The target is a GyrI-like domain-containing protein from Bacteroidota, possibly a single domain of it.

Target sequence: MFSRIETLPEKKLLGKSKRMSFLNNTTRELWQWFQPRRPEIKNVVGTDLYSLEVYDDASFFKTFNPANEFNKWAAVEVSNFDHIPAELEKLIIPTGLYAVFIHKGPASEGKKTYEYIFYNWFTSSKYELDHRPHFAIMGPKYKAESPDSEEEIWIPVKKKA

Starting nanobody, numbered sequentially: QVQLQESGGGLVQAGGSLRLSCAASGRTISELNVGWFRQAPGKEREFVAAVYAKDGSTYYADSVKGRFTISRDNAKNTVFLQMNSLKPEDTAVYYCAGVLATVAAAAPYGLYYWGKGTQVTVSS

Every structure and outcome here is a computed view of the interface, not a laboratory measurement.

## Variant 1: CDR1 and CDR3

Binder Asn33 to Asp, Gly35 to Ala and Leu100 to Gln are together expected to hurt badly. In the starting design, Asn33 and, marginally, Gly35 meet target Phe64, while Leu100 rests on target Tyr119. Added charge and polarity may suit these rings poorly, but the variant has no reliable pose to check. The starting design remains the running best.

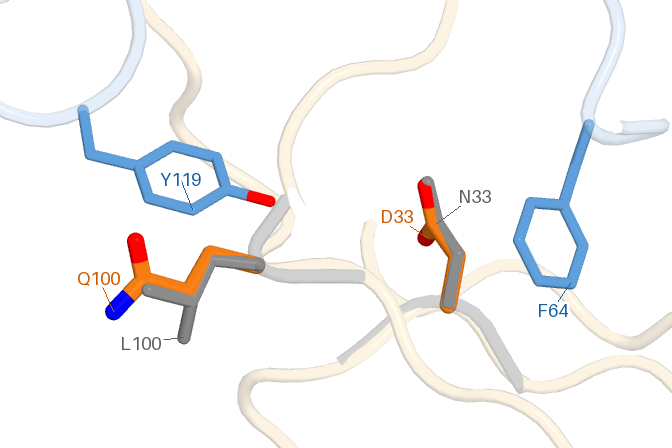
Asn33 to Asp and Leu100 to Gln near target Phe64 and Tyr119, with old side chains gray, new ones orange and target residues blue. Throughout, dashed lines are the polar contacts of just the one model drawn; the text follows the consensus of the predictions, so the two can differ.

## Variant 2: Positions 50 and 111

With Ala50 to Leu in CDR2 and Leu111 to Asn in CDR3, the nanobody is a far poorer predicted binder. Ala50 lies against target Phe64, and Leu111 against target Lys111, Tyr114, Glu115, Phe118 and Tyr119. Crowding at the first site or lost packing at the second could be responsible, but no credible complex emerges to decide.

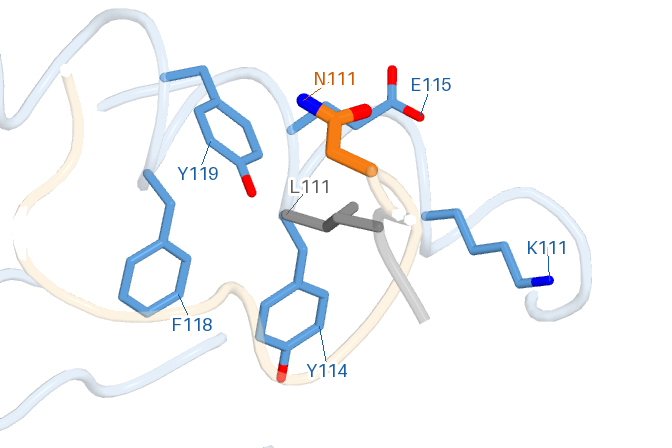
Leu111 to Asn beside target Lys111, Tyr114, Glu115, Phe118 and Tyr119.

## Variant 3: Position 107

Ala107 to Arg, in CDR3, is predicted to be severely damaging. The alanine only grazes target Tyr119, yet with arginine the binder cannot be placed reliably. A long, charged side chain probably does not fit this aromatic neighborhood.

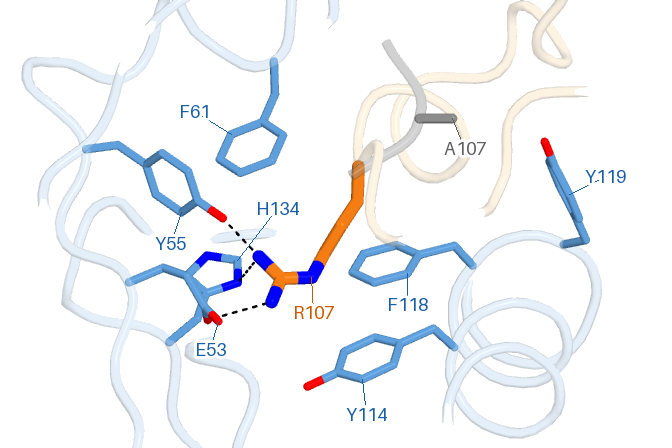
Ala107 to Arg among target Phe61, Tyr114, Phe118 and Tyr119.

## Variant 4: CDR2 and CDR3

Tyr52 to His, Tyr59 to Gln and Ala104 to Tyr are jointly predicted to stabilize the complex, giving a new running best. In CDR2, His52 keeps the tyrosine's packing and backbone hydrogen bond with target Phe64, while Gln59 brushes target Thr63 and Phe64.

Ala104 reaches only target Phe61. Tyr104 adds target Phe118, Phe122 and Leu129, and hydrogen-bonds to the Leu129 backbone. A ring with a polar tip suits such a site and plausibly explains the gain, although it is not tested alone.

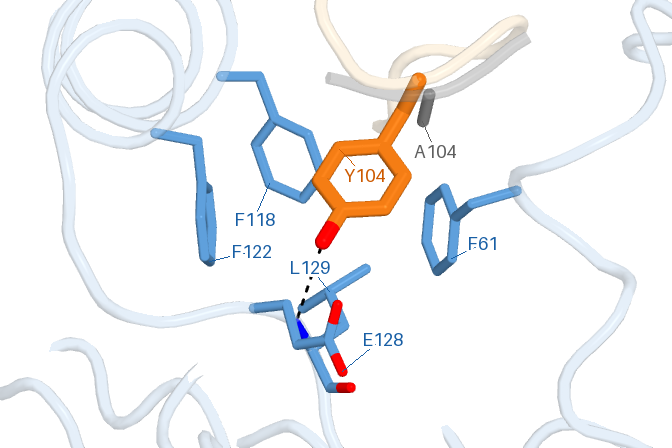
Ala104 to Tyr with target Phe61, Phe118, Phe122 and Leu129.

## Variant 5: Positions 106 and 109

Ala106 to Phe and Tyr109 to Gly give a variant predicted to bind much more tightly, and both are carried forward. Ala106 touches target Phe61 and shares a backbone hydrogen bond with it. Phe106 loses that bond but spreads across the target loop at Phe60, Phe61 and Thr63 through Pro66.

Gly109 gives up packing on target Tyr114, while binder Ala107 gains contact with target Glu115. The new ring's broad coverage is a likely benefit, but glycine may also let CDR3 settle differently.

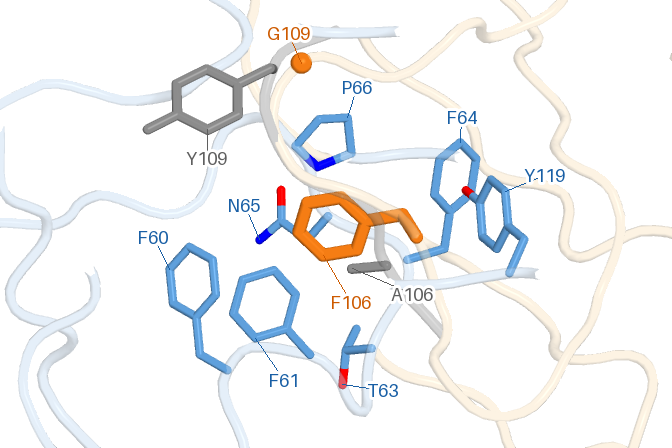
Ala106 to Phe and Tyr109 to Gly, with the target loop spanning Phe60 to Pro66.

## Variant 6: Position 108

Pro108 to Ile is predicted to destabilize the complex greatly. Isoleucine keeps proline's partners, target Phe22, Phe61, Tyr114 and Phe118, and adds His134. However, binder Phe106 loses target Thr63, Asn65 and Pro66. Proline's constrained backbone may hold CDR3 in a shape that serves its neighbors.

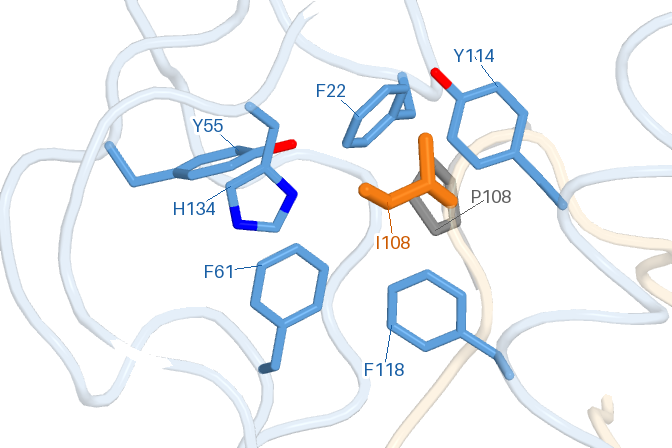
Pro108 to Ile among target Phe22, Phe61, Tyr114, Phe118 and His134.

## Variant 7: Position 108 again

Pro108 to Leu is also expected to hurt greatly. Leucine loses target Phe61, binder Ala97 and Ala105 leave target Phe64, and Ala107 leaves target Glu115. Hydrophobicity alone seems unable to replace proline's compact shape.

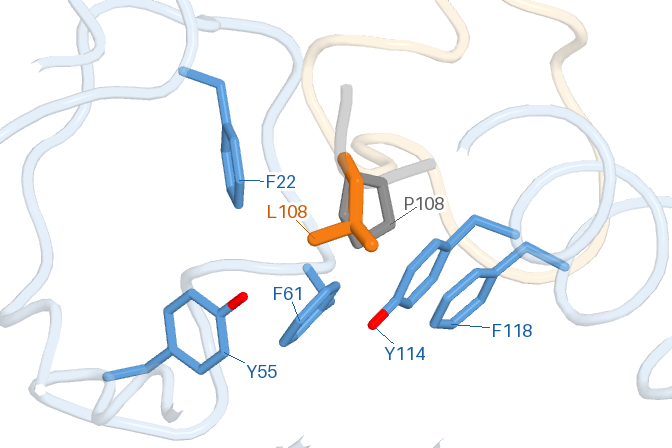
Pro108 to Leu among target Phe22, Phe61, Tyr114 and Phe118.

## Variant 8: Positions 98, 99 and 107

Gly98 to Trp, Val99 to Trp and Ala107 to Tyr make a far poorer predicted binder. In the running best, Gly98 skims target Phe64, Val99 bridges target Phe64 and Tyr119, and Ala107 nestles against target Glu115, Phe118 and Tyr119. The large rings probably overfill this space, though no dependable pose shows where.

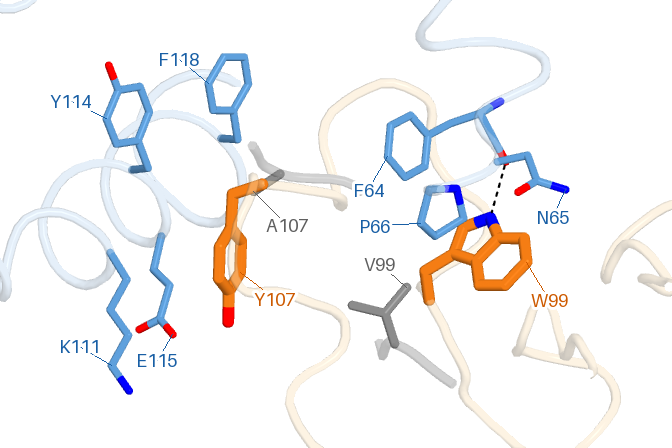
Ala107 to Tyr and Val99 to Trp near target Phe64, Glu115 and Phe118.

## Variant 9: Positions 104, 106 and 107

Together, Tyr104 to Arg, Phe106 to Leu and Ala107 to Met are predicted to be highly damaging. Arg104 hydrogen-bonds to target His134 but loses Phe122 and the Leu129 backbone bond. Leu106 trades target Thr63 for Phe22, and Met107 loses alanine's backbone hydrogen bond to target Tyr119. Binder Pro108 also parts from target Phe22 and Phe61, suggesting a shared disturbance of the loop.

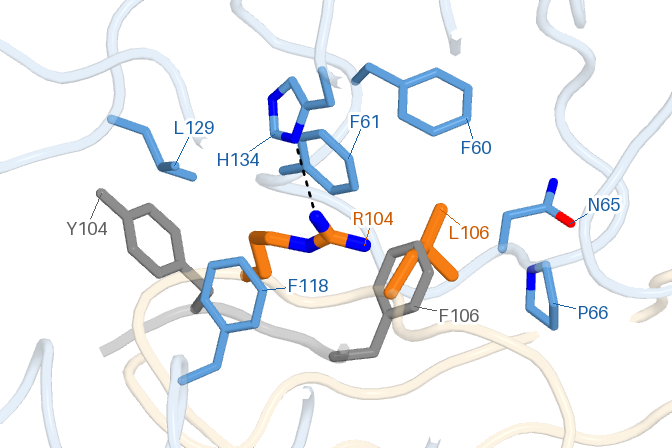
Phe106 to Leu and Tyr104 to Arg with target Phe60, Phe61, Phe118, Leu129 and His134.

## Variant 10: Positions 33, 34 and 105

The combination of Asn33 to Gly, Val34 to Leu and Ala105 to Arg is predicted to bind far more weakly. All three original residues meet target Phe64, Val34 only faintly, and Ala105 pairs its backbone with that of target Phe61. Arginine might disrupt that close approach, but the variant's placement is too uncertain to say.

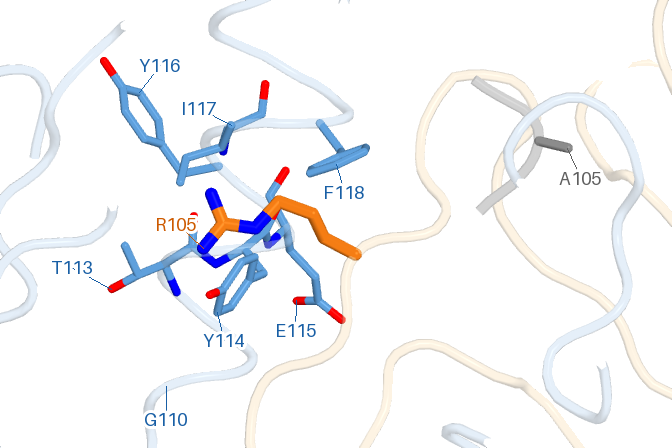
Ala105 to Arg, drawn with target Tyr114, Glu115 and Phe118.

## Variant 11: Positions 33, 104 and 111

Asn33 to Gln, Tyr104 to Glu and Leu111 to Ile are expected to hurt severely as a set. Asn33 touches target Phe64, Leu111 makes a backbone hydrogen bond to target Glu115, and Tyr104 fills a largely hydrophobic site. A carboxylate there would probably be costly, though no trustworthy pose supports the inference.

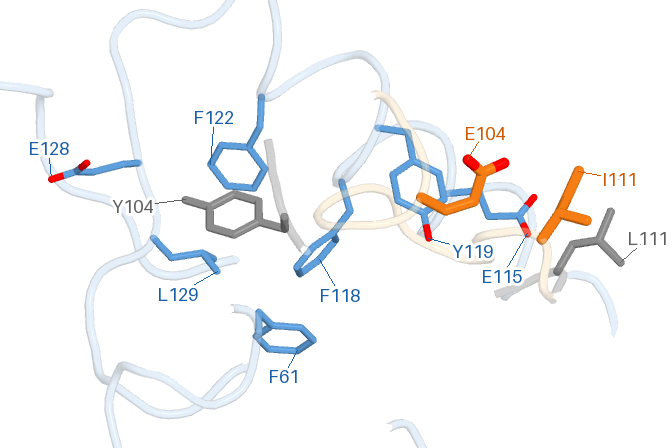
Tyr104 to Glu and Leu111 to Ile with target Phe61, Glu115, Phe118, Phe122 and Leu129.

## Variant 12: Positions 35, 97 and 108

Gly35 to Thr, Ala97 to Met and Pro108 to Gly are predicted to destabilize the complex sharply. The first two add bulk beside target Phe64, and the third removes the proline ring from its aromatic surroundings. Without a convincing pose, these effects cannot be separated.

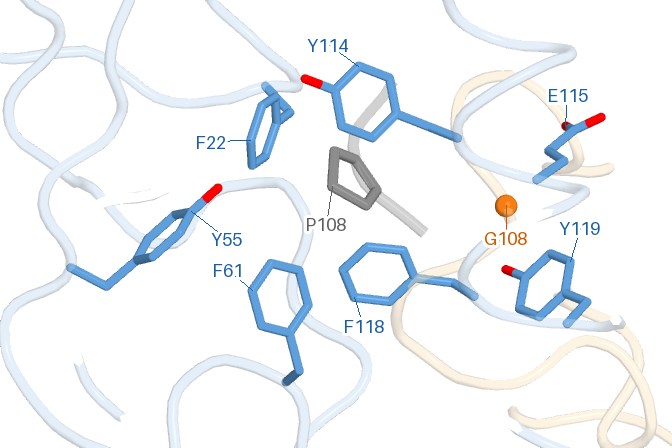
Pro108 to Gly among target Phe22, Phe61, Tyr114 and Phe118.

## Variant 13: Position 112

Tyr112 to Arg, in CDR3, yields a poorer predicted binder. Tyrosine lies against target Phe64 and Pro66, whereas arginine leaves both to form a salt bridge with target Glu115. The ion pair apparently fails to repay the lost packing, which includes binder His52 and Gln59 leaving target Thr63.

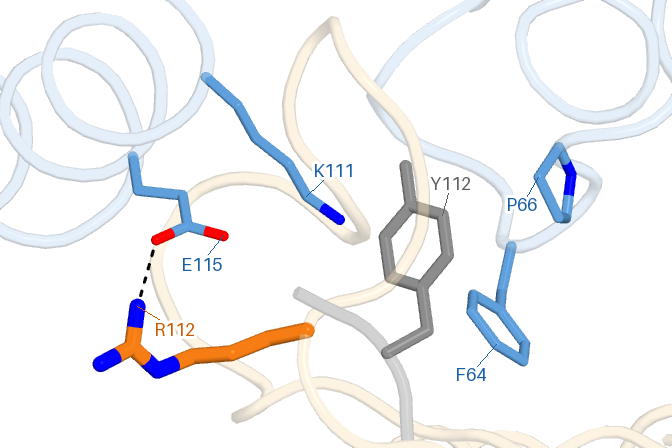
Tyr112 to Arg with target Phe64, Pro66 and Glu115.

## Variant 14: Position 109

Gly109 to Ala is predicted to be tolerated, with essentially no change. Both residues make only glancing contact with target Phe22 and Lys111, so the methyl group seems to fit without contributing. The running best keeps glycine.

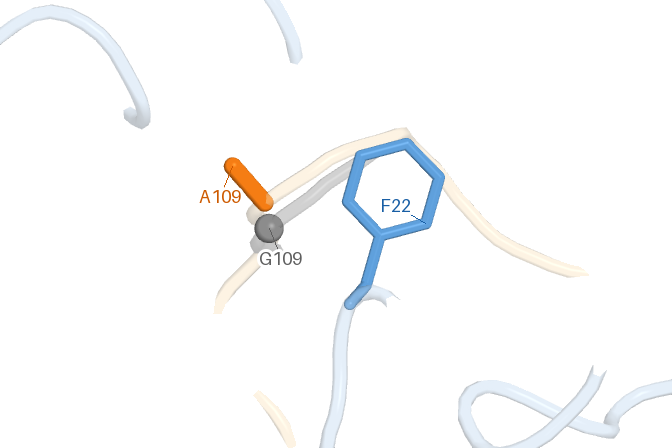
Gly109 to Ala near target Phe22.

## Variant 15: Position 111

Leu111 to Asp is predicted to be advantageous and joins the running best. Leucine's broad packing in the starting design has by now given way to a backbone hydrogen bond with target Glu115. Aspartate keeps that bond and adds a salt bridge to target Lys111. With little packing to lose, the attraction apparently outweighs the nearby negative charge of Glu115.

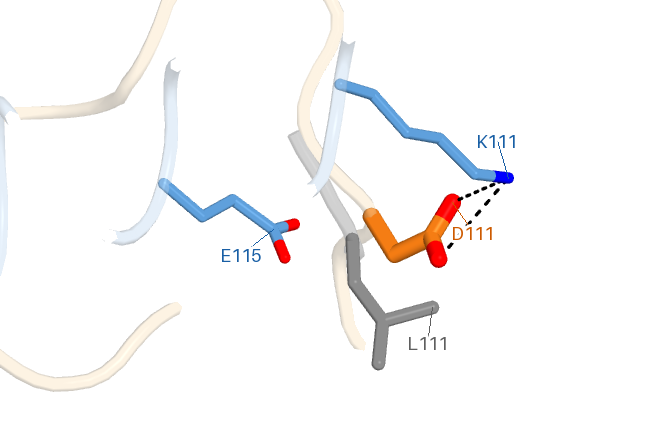
Leu111 to Asp beside target Lys111 and Glu115.

## Variant 16: Position 112

Tyr112 to Asn leaves predicted binding about the same, and tyrosine is retained. Asparagine loses target Pro66 but, unlike arginine, stays on target Phe64. That contact may matter more than having a ring here.

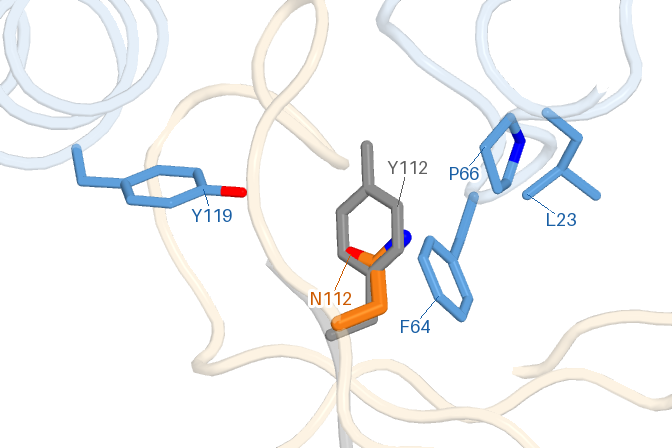
Tyr112 to Asn near target Phe64 and Pro66.

## Variant 17: Positions 106, 107 and 110

With Phe106 to Tyr, Ala107 to Met and Gly110 to Leu, the nanobody is predicted to bind much more weakly. Tyr106 gains a backbone hydrogen bond with target Phe61 but loses Thr63 and Phe64. Met107 loses target Glu115 and the Tyr119 hydrogen bond. Leu110 reaches target Tyr114, Glu115 and Tyr119, where glycine merely skims Glu115. The combined bulk may unseat the loop.

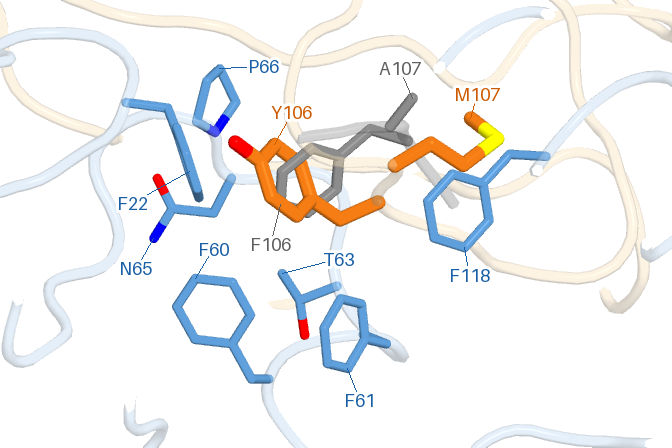
Phe106 to Tyr and Ala107 to Met with target Phe60, Phe61, Thr63, Pro66 and Phe118.

## What the predictions favor

Variant 15 is the overall best, a far better predicted binder than the start, with a confidently modelled interface. It carries Tyr52 to His, Tyr59 to Gln, Ala104 to Tyr, Ala106 to Phe, Tyr109 to Gly and Leu111 to Asp.

Final sequence: QVQLQESGGGLVQAGGSLRLSCAASGRTISELNVGWFRQAPGKEREFVAAVHAKDGSTQYADSVKGRFTISRDNAKNTVFLQMNSLKPEDTAVYYCAGVLATVYAFAPGGDYYWGKGTQVTVSS

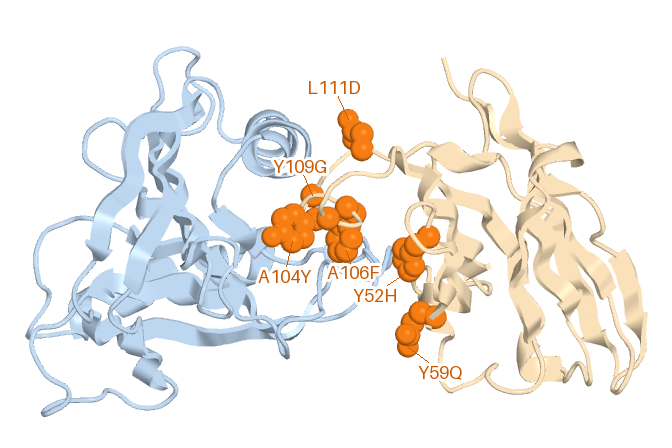
The final complex, target pale blue and binder pale orange, with side chains that differ from the start as orange spheres.

The predictions favor a CDR3 fitted between the target's Phe60 to Pro66 loop and its helical face spanning Lys111 to Thr123. Binder Tyr104 supplies a ring and a hydrogen bond near target Leu129, and Phe106 covers the target loop, although both arrive alongside other replacements. Single replacements support a small residue at binder position 107, proline at 108 and aspartate at 111, opposite target Lys111. Glycine or alanine serves at 109, and tyrosine or asparagine at 112.

The predictions argue against arginine at 107, aliphatic substitutes for Pro108, and trading packing on target Phe64 for a salt bridge. More tentatively, they disfavor charge at 104 and extra bulk in the small binder residues surrounding target Phe64.